# Editing an antibody Fv against a Brevundimonas polyketide cyclase/dehydrase

The starting design is an antibody Fv set against a polyketide cyclase/dehydrase from Brevundimonas. Every structure and binding outcome here comes from computation, not measurement.

Target: MATLHIERTIQAPADTVWDALRDFGALHTRVAPGFILDTVVEGDVRTVTFAGGLVLRERLIALDDDRRRIAYSILSDTFEHHSASNTVIAEGDRCRFVWVVDFLPDGPKDRIEAMMNAGADAIRASMERA

Starting design: VH: QITLKESGPTLVKPTQTLTLTCTFSGFSLSSGLYIISWIRQPPGKALEWLALIIYSGNSSNNPSLKSRLTVTKDTSKNQVVLTMTNMDPVDTATYYCARSPQVDVMAYWGQGTLVTVSS VL: DIQMTQSPSSLSTSVGDRVTITCRASQGFGDNFAWYQQKPGKAPKLLIYELSKLQSGVASRFSGSGSGTDFTFTISSLQPEDVATYFCQQNSPGHITFGQGTKLEIK

The two are predicted to dock like this:
Amino acid sequence: MATLHIERTIQAPADTVWDALRDFGALHTRVAPGFILDTVVEGDVRTVTFAGGLVLRERLIALDDDRRRIAYSILSDTFEHHSASNTVIAEGDRCRFVWVVDFLPDGPKDRIEAMMNAGADAIRASMERA
Amino acid sequence: QITLKESGPTLVKPTQTLTLTCTFSGFSLSSGLYIISWIRQPPGKALEWLALIIYSGNSSNNPSLKSRLTVTKDTSKNQVVLTMTNMDPVDTATYYCARSPQVDVMAYWGQGTLVTVSS
Amino acid sequence: DIQMTQSPSSLSTSVGDRVTITCRASQGFGDNFAWYQQKPGKAPKLLIYELSKLQSGVASRFSGSGSGTDFTFTISSLQPEDVATYFCQQNSPGHITFGQGTKLEIK
């Protein structure tokens, strides 16, 4: 059983960061351009193409504007279970980005953590360039 | 039947710029989802990914070479072009283009073109 | 940067034998893993994609499996036409990494 929890302080207003993150199909333009090359949405599923050609499919599970929380699940045969969320917490003129992922089996924990850290760094860099 | 063919110079001098073209048959760059990659293989050595371009025109370069590489596409000619600057003898290799439809694996490959870099 | 160690570097065995080739990645990214066959002077040919899925037109004696950082390619019963170099591929954000290859020969 595994859960991963990472946080980043982002030097940008919470509503600015949240407005980008809540736009489910805008990863490649508003969230992490360059790190993500394209996002294609069909129904509640986004197909995400990363730099280097990695392709992931993610289903939207929940979007809560009041809590600034978006939840999704990676659709892959390698997971028995996968659930993830991004939450943005206001801290004055800046915010904290919180990323939680729960998954089974737990064998890939270190690899998922490395990917999450790379993604979180890309997101922070993009949001702080605005 | 989808085919890919690499074309360009087979001999390049050190410091020159290499330009290679991949021409597609049986598949149009103007429609559909795809990833086109450039890969090289030095004689007797492992494959090395160079760069890719996707259907939207966005591209991604191998970080170790990124300042030397440019990939573009010309949908009217059904071609993808690789440009690699400042060639060196260590860049001598067979260069391949390859296509992925919607997955990130290379299902279709060109025959390859050997590029020799020497004075 | 993902490092890929493929073993063995060469293998000589008999027709009908079971062949196993492994790749160990320093990091893995789910089911984005593939196996290729390359004969001398030819372009690579995709055999297995998405970890264990057989490409169209590929014989059922070829299979792939693995999890974590350890990935295995198997030929259940070696045939004469399987003499080639075999290598793996894994994609990660920002990079594509190939194994260095396993040269397979028949005794």
């Amino acid at each position: 059983m595994a859960t991963l929890h990472i946080e980043r302080t982002i030097q940008a207003p919470a509503d600015t960061v949240w407005d980008a993150l809540r736009d489910f199909g805008a990863l490649h333009t508003r969230v992490a351009p360059g790190f993500i090359l394209d996002t294609v949405v069909e129904g509640d599923v986004r197909t995400v193409t990363f730099a280097g050609g990695l392709v992931l499919r993610e289903r939207l599970i929940a979007l809560d504007d009041d809590r600034r929380r978006i939840a999704y699940s990676i659709l892959s045969d390698t997971f028995e279970h996968h659930s993830a969320s991004n939450t943005v917490i206001a801290e004055g003129d800046r915010c904290r980005f919180v990323w939680v992922v729960d998954f089974l089996p737990d064998g890939p924990k270190d690899r998922i953590e490395a990917m999450m850290n790379a993604g979180a760094d890309a997101i922070r860099a993009s949001m702080e360039r605005a | 039947q989808i085919t890919l063919k690499e074309s360009g110079p087979t001999l390049v001098k050190p410091t020159q710029t290499l330009t290679l073209t991949c021409t597609f048959s049986g598949f149009s760059l103007s429609s559909g989802l795809y990833i086109i990659s450039w890969i090289r293989q030095p004689p007797g050595k492992a494959l090395e990914w160079l760069a890719l371009i996707i259907y939207s025109g966005n591209s991604s370069n191998n970080p170790s070479l990124k300042s030397r590489l440019t990939v573009t596409k010309d949908t009217s000619k059904n071609q993808v072009v690789l440009t690699m600057t400042n060639m060196d003898p260590v860049d001598t290799a067979t260069y391949y283009c390859a296509r992925s439809p919607q997955v990130d694996v290379m299902a279709y490959w060109g025959q390859g073109t050997l590029v020799t870099v020497s004075s | 940067d993902i490092q890929m160690t493929q073993s063995p570097s060469s293998l000589s065995t008999s027709v009908g034998d079971r062949v196993t080739i492994t790749c160990r990645a320093s990091q893995g990214f789910g089911d984005n893993f593939a196996w290729y066959q390359q004969k001398p002077g030819k372009a690579p040919k995709l055999l297995i994609y998405e970890l264990s899925k057989l490409q169209s037109g590929v014989a059922s004696r070829f299979s792939g499996s693995g999890s974590g950082t350890d990935f295995t390619f198997t030929i259940s019963s070696l045939q004469p036409e399987d003499v080639a170099t075999y290598f793996c591929q894994q994609n990660s954000p920002g990079h594509i990494t190939f194994g260095q290859g396993t040269k397979l020969e028949i005794k």

Binder residues are labelled VH or VL and numbered sequentially along each chain; unlabelled residues are the target's.

CDR-H2 lies against a strand, where VH I54 and VH N58 meet L37 and VH Y55 hydrogen-bonds to D38. Both chains gather around the loop at A51 and G52. In CDR-L3, VL P93 nestles against F35, F50, L54 and M115, while CDR-L1 reaches S76 and the helix carrying R111 and M115.

## Step 1: VH N58→L + VL I96→H

VH N58 rests on L37 and hydrogen-bonds to its backbone, and VL I96 sits against G52. The pair scores far below the start. VL H96 makes a hydrogen bond to the G52 backbone, but VH L58 only grazes L37. Leucine's side chain cannot replace the amide's hydrogen bond, a plausible cost, though either edit could be responsible.

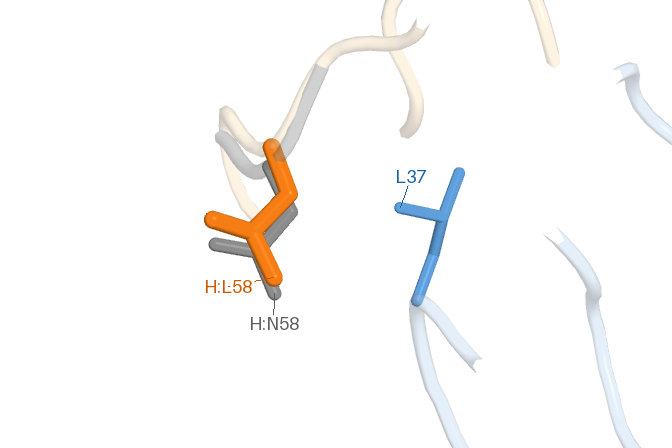
VH N58→L beside L37, with the old side chain gray, the new one orange and the target blue. Here and below, any dashes link polar atoms that lie close in one sampled model; the text follows the consensus of the predictions, so the two can differ.

## Step 2: VH S59→V + VH S60→W + VL N32→F + VL K53→G

VH S59 brushes L37, while VH S60 contacts A51 and hydrogen-bonds to the G52 backbone. VL N32 leans on L54, and VL K53 has no consistent partner. The predicted effect is strongly negative. The variant cannot be placed reliably, so its contacts are unknown. Two aromatics replacing small interface residues may overcrowd the site.

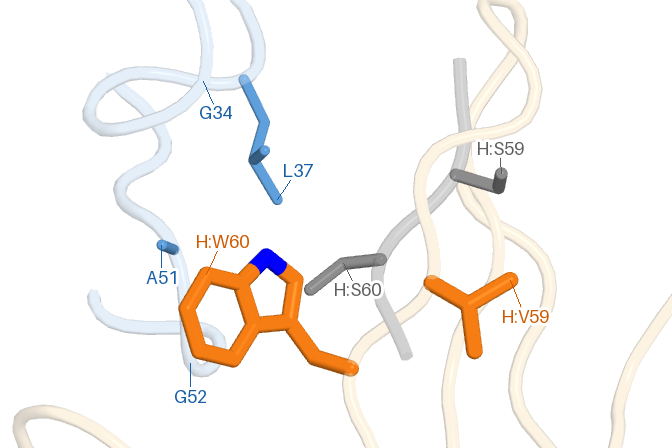
VH S60→W + VH S59→V, shown with G34, L37, A51 and G52.

## Step 3: VH S60→L

The serine against A51 and G52 now changes alone. This design falls far below the start, again without a dependable pose. One edit here is therefore enough to unsettle the model, probably because the loop's backbone suits a compact hydrogen-bonding partner better than a branched hydrocarbon.

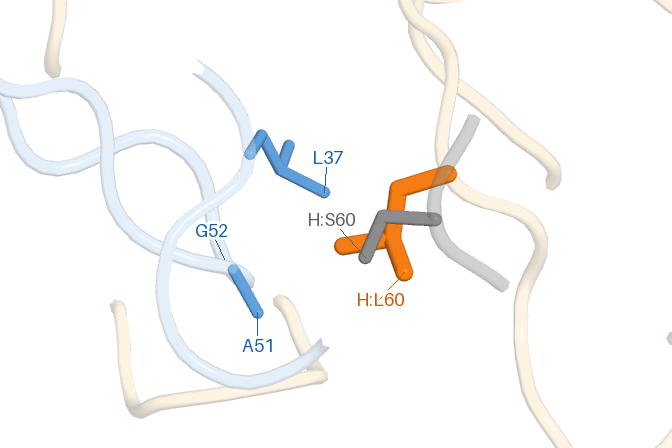
VH S60→L near L37, A51 and G52.

## Step 4: VH I54→W + VH D104→L + VL Q27→V + VL G94→F

VH I54 rests on L37, and VL G94 shares a backbone hydrogen bond with A51. VH D104 skims G53 through V55, as VL Q27 does R111 and A114. Together the edits score far below the start.

Each new side chain finds a partner: VH W54 meets L37, D38 and T49, VH L104 meets G53, VL V27 meets R111, and VL F94 meets A118. But the Fv shifts, losing the packing of VH W49 and VH L52 against G52 and of VH Y55 against D38. The added bulk seems to come at the expense of the original fit.

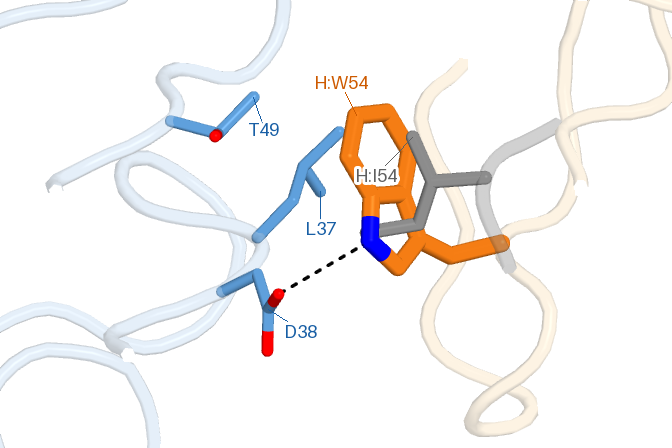
VH I54→W with L37, D38 and T49.

## Step 5: VH Q102→G

VH Q102, in CDR-H3, makes only glancing contact with V55. The predicted effect is positive, and this design becomes the current lead. Glycine is just as marginal against V55, so the contacts do not explain the gain. Perhaps the loop settles more easily without the side chain.

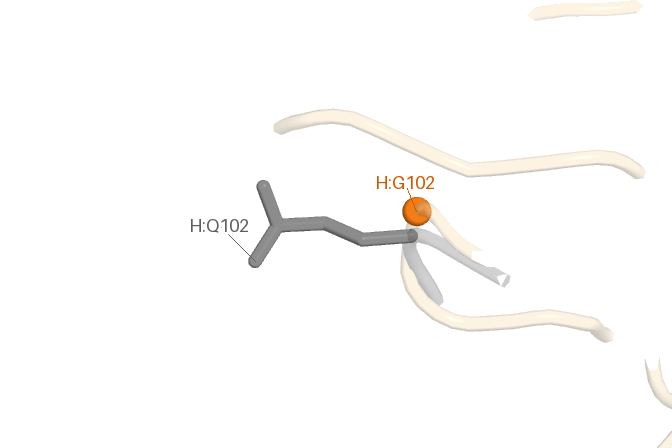
VH Q102→G, with no target residue near enough to draw.

## Step 6: VH S56→N + VL F29→G + VL G30→F + VL G94→S

In the current lead, VL F29 lies against L54, L56, I112 and M115, while VL G30 grazes T78 and R111. VH S56 lightly touches L37 and D38, and VL G94 has its backbone bond to A51. The combination scores above the current lead, and all four edits carry forward.

The aromatic ring effectively moves along one position: VL F30 covers L54, L56, T78, F79 and M115, leaving VL G29 at the margin. VH N56 hydrogen-bonds to D38 and the L37 backbone, while VL S94 gives up the bond to A51. Both the relocated ring and the new amide look useful, but their contributions cannot be separated here.

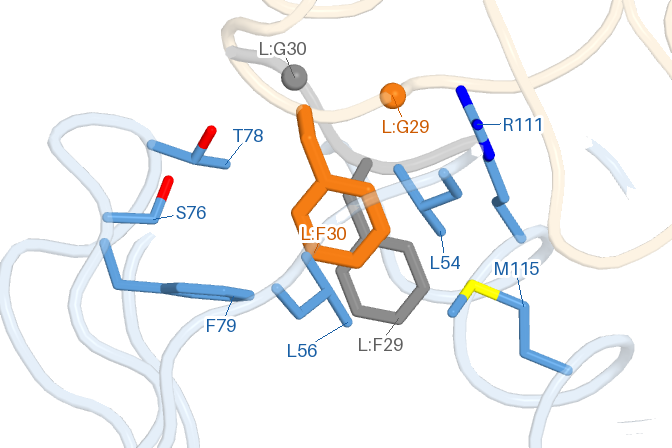
VL G30→F + VL F29→G among L54, L56, S76, T78, F79, R111 and M115.

## Step 7: VH L52→I

VH L52 sits at the fringe of L37 and A51 through G53. The edit scores level with the current lead and is not kept. Isoleucine settles against L37, and VH D104 picks up V55, yet this exchange of similar hydrophobes brings no evident advantage.

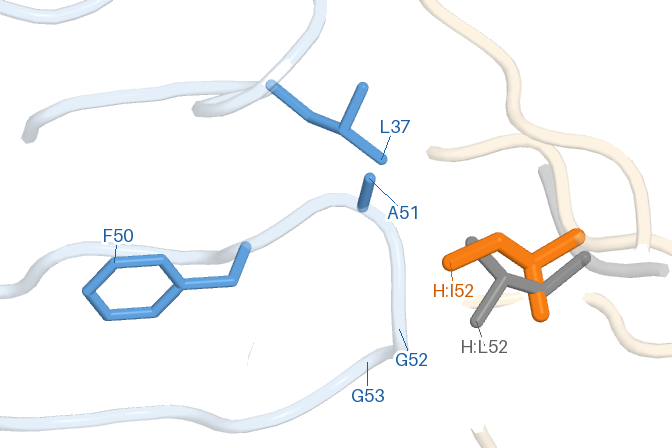
VH L52→I alongside L37, F50, A51, G52 and G53.

## Step 8: VL P93→V + VL I96→M

VL P93 contacts F35, F50, L54 and M115, and by now its backbone hydrogen-bonds to those of A51 and G52. VL I96 only brushes G52. The predicted effect is positive, so both edits join the current lead.

VL V93 keeps the backbone bonds and the hydrophobic partners other than L54, while VL M96 stays peripheral. No added contact accounts for the improvement. Removing proline's ring constraint might relax the loop, but the methionine could also contribute.

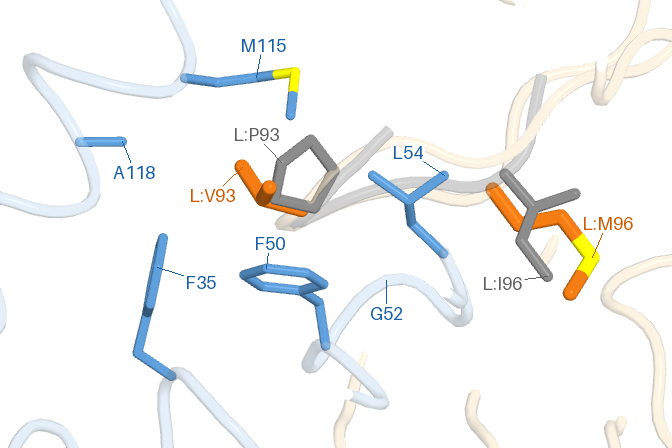
VL P93→V + VL I96→M with F35, F50, G52, L54, M115 and A118.

## Step 9: VL D31→Y

VL D31 hydrogen-bonds to S76 and the D77 backbone, and through its own backbone to T78, although its negative charge lies near that of D77. Tyrosine scores below the current lead. It lies against R111 instead, and VL I2 loses its contact with that arginine. The polar network apparently matters more than relief from charge repulsion.

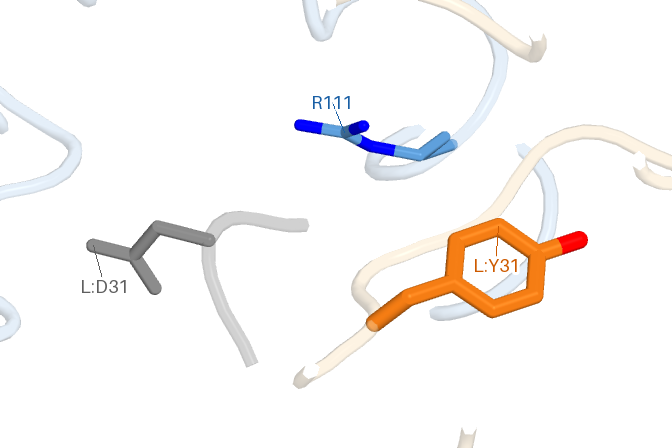
VL D31→Y near R111, with the old binder laid onto the new pose.

## Step 10: VL F30→N

The ring of VL F30 is surrounded by L56, T78, F79, R111, I112 and M115. Replacing it has a negative predicted effect. Asparagine scarcely reaches L54 and T78, and neighbouring VL D31 loses its backbone bond to T78. This single edit suggests that the ring both fills a largely hydrophobic hollow and steadies CDR-L1.

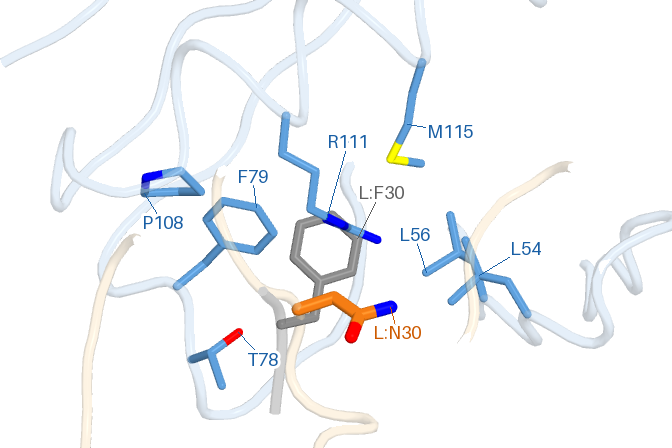
VL F30→N amid L54, L56, T78, F79, P108, R111 and M115.

## Step 11: VH L52→T

VH L52 still makes only light contact with L37 and A51 through G53. With threonine, the design scores below the current lead. The new residue has no lasting target contact, although VH I54 and VH S60 gain some. Since isoleucine is tolerated, hydrophobic bulk here may help support the binder's own loop.

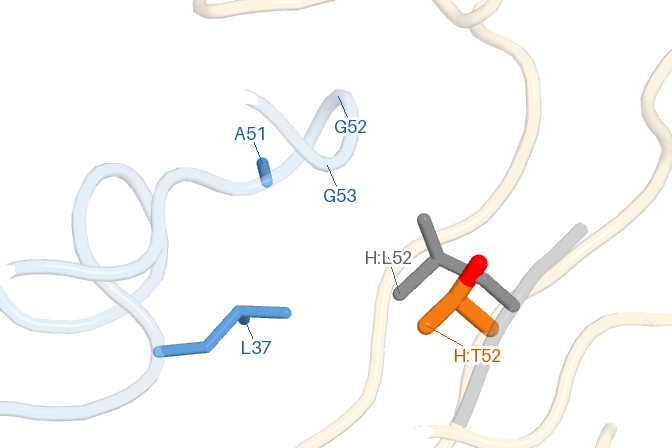
VH L52→T shown with L37, A51, G52 and G53.

## Step 12: VL M96→Y

VL M96 just reaches G52. The predicted effect of tyrosine is negative, even though its ring lies on G52 and G53 and VL N91 gains a hydrogen bond to the G52 backbone. Those contacts leave the decline unexplained; a rigid ring may be harder to accommodate than flexible methionine.

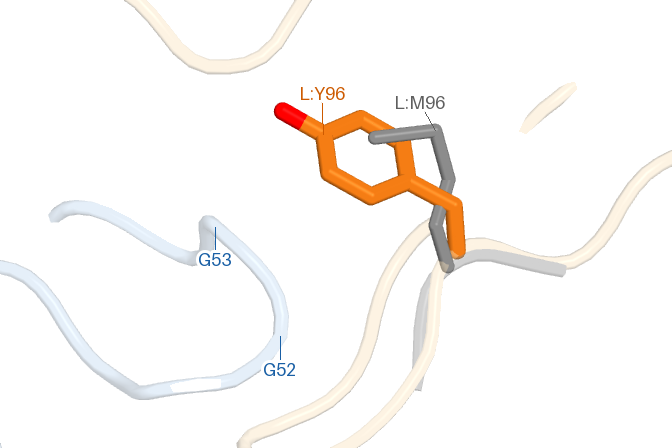
VL M96→Y beside G52 and G53.

## Step 13: VL H95→I

VL H95 has only a glancing contact with G52. The predicted effect is neutral, and the current lead keeps its histidine. Isoleucine is equally peripheral, which suggests that the target asks little of this side chain.

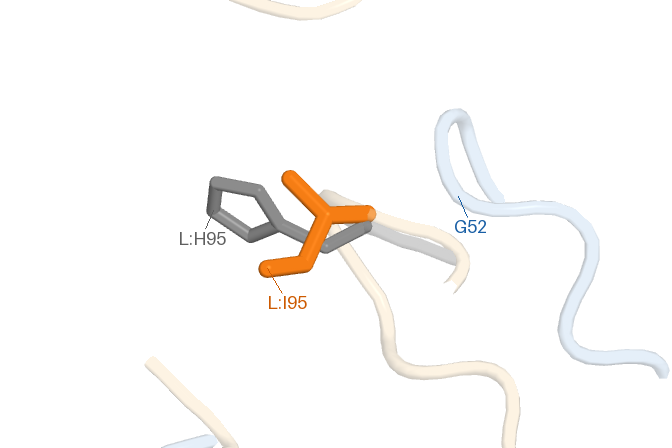
VL H95→I near G52.

## Step 14: VH N56→W + VH N58→W

Both asparagines hydrogen-bond to the L37 backbone, and VH N56 also bonds to D38. The double edit scores far below the current lead, and no trustworthy pose emerges. Tryptophans are probably too large to reproduce these close polar contacts along the strand, though the loss cannot be assigned to either one.

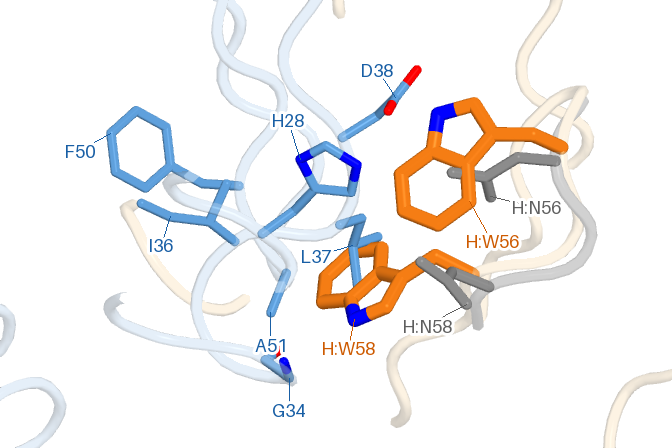
VH N56→W + VH N58→W laid onto the earlier design's pose, with H28, G34, I36, L37, D38, F50 and A51.

## Step 15: VH I35→L + VL Q27→W + VL D31→A + VL N91→S

VH I35 skims T49, G53 and V55, and VL Q27 shares a backbone bond with R111. VL D31 engages S76 through T78, while VL N91 rests on G53 and L54 and hydrogen-bonds to G53 and R111. The set scores below the current lead.

VH L35 now meets G53 and VL W27 meets A114, but VL A31 and VL S91 retain only faint contacts. The new packing likely fails to repay the lost hydrogen bonds.

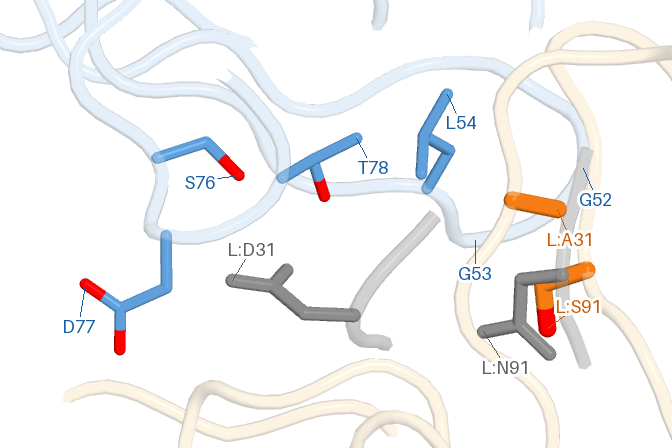
VL N91→S + VL D31→A with G52, G53, L54, S76, D77 and T78.

## Step 16: VH S60→N + VL F30→V + VL S92→F + VL S94→K

VH S60 now hydrogen-bonds to the A51 backbone, and VL F30 occupies its hollow. VL S92 and VL S94 hover around G52, the former also near R111. The overall predicted effect is negative.

VH N60 preserves the serine's contacts, VL F92 finds R111 and VL K94 finds F35, but VL V30 merely grazes T78 and R111. Losing the ring is the likeliest cost, consistent with step 10, although the other edits may share in it.

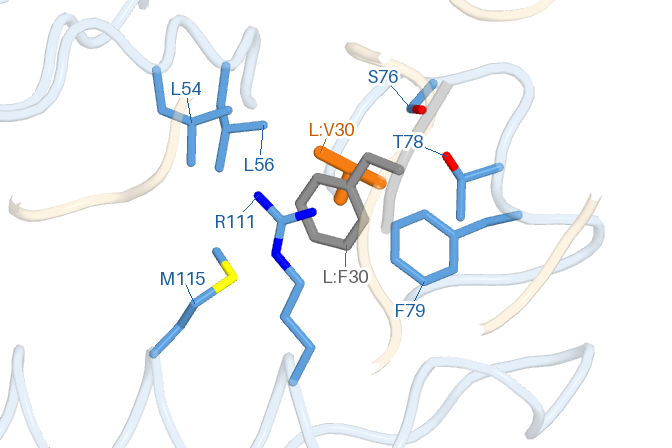
VL F30→V among L54, L56, S76, T78, F79, R111 and M115.

## The final design and what the target favors

The best design comes from step 8. It carries VH S56→N + VH Q102→G + VL F29→G + VL G30→F + VL P93→V + VL G94→S + VL I96→M, scores far above the start, and has a confidently predicted interface.

Final design: VH: QITLKESGPTLVKPTQTLTLTCTFSGFSLSSGLYIISWIRQPPGKALEWLALIIYNGNSSNNPSLKSRLTVTKDTSKNQVVLTMTNMDPVDTATYYCARSPGVDVMAYWGQGTLVTVSS VL: DIQMTQSPSSLSTSVGDRVTITCRASQGGFDNFAWYQQKPGKAPKLLIYELSKLQSGVASRFSGSGSGTDFTFTISSLQPEDVATYFCQQNSVSHMTFGQGTKLEIK

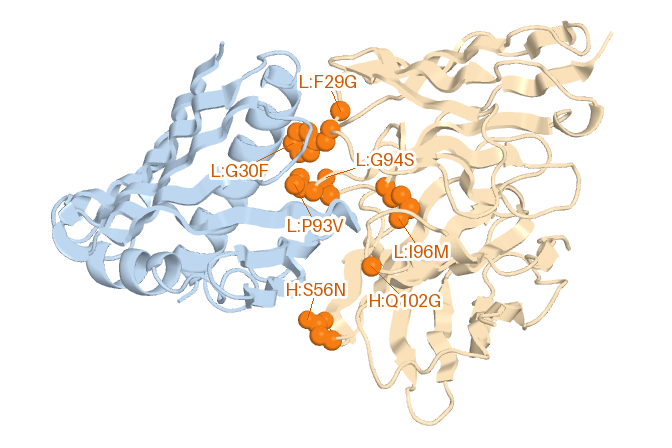
The whole final complex, with the target pale blue, the binder pale orange and side chains that differ from the start as orange spheres.

The predictions favor two hydrophobic anchors: an aromatic ring at VL 30, among L56, F79, I112 and M115, and a compact nonpolar residue at VL 93, against F35, F50 and M115, with its backbone bonded to A51 and G52.

Around these, they favor short polar side chains that reach the target's backbone: asparagines at VH 56 and VH 58 for L37, serine at VH 60 for A51, aspartate at VL 31 for the loop around D77, and asparagine at VL 91 for G53. Single edits support VL 30, VL 31 and VH 60, whereas the others rest on combined edits. VH I54 and VH Y55 complete the modelled hold on L37 and D38, and several VL residues surround R111. At the margins, glycine is preferred to glutamine at VH 102, and leucine or isoleucine suits VH 52.

The predictions argue against shrinking the VL 30 ring, placing tyrosine at VL 96, or trading the short hydrogen-bonding residues for bulky hydrophobes. On this surface, extra packing alone is a poor guide to predicted binding.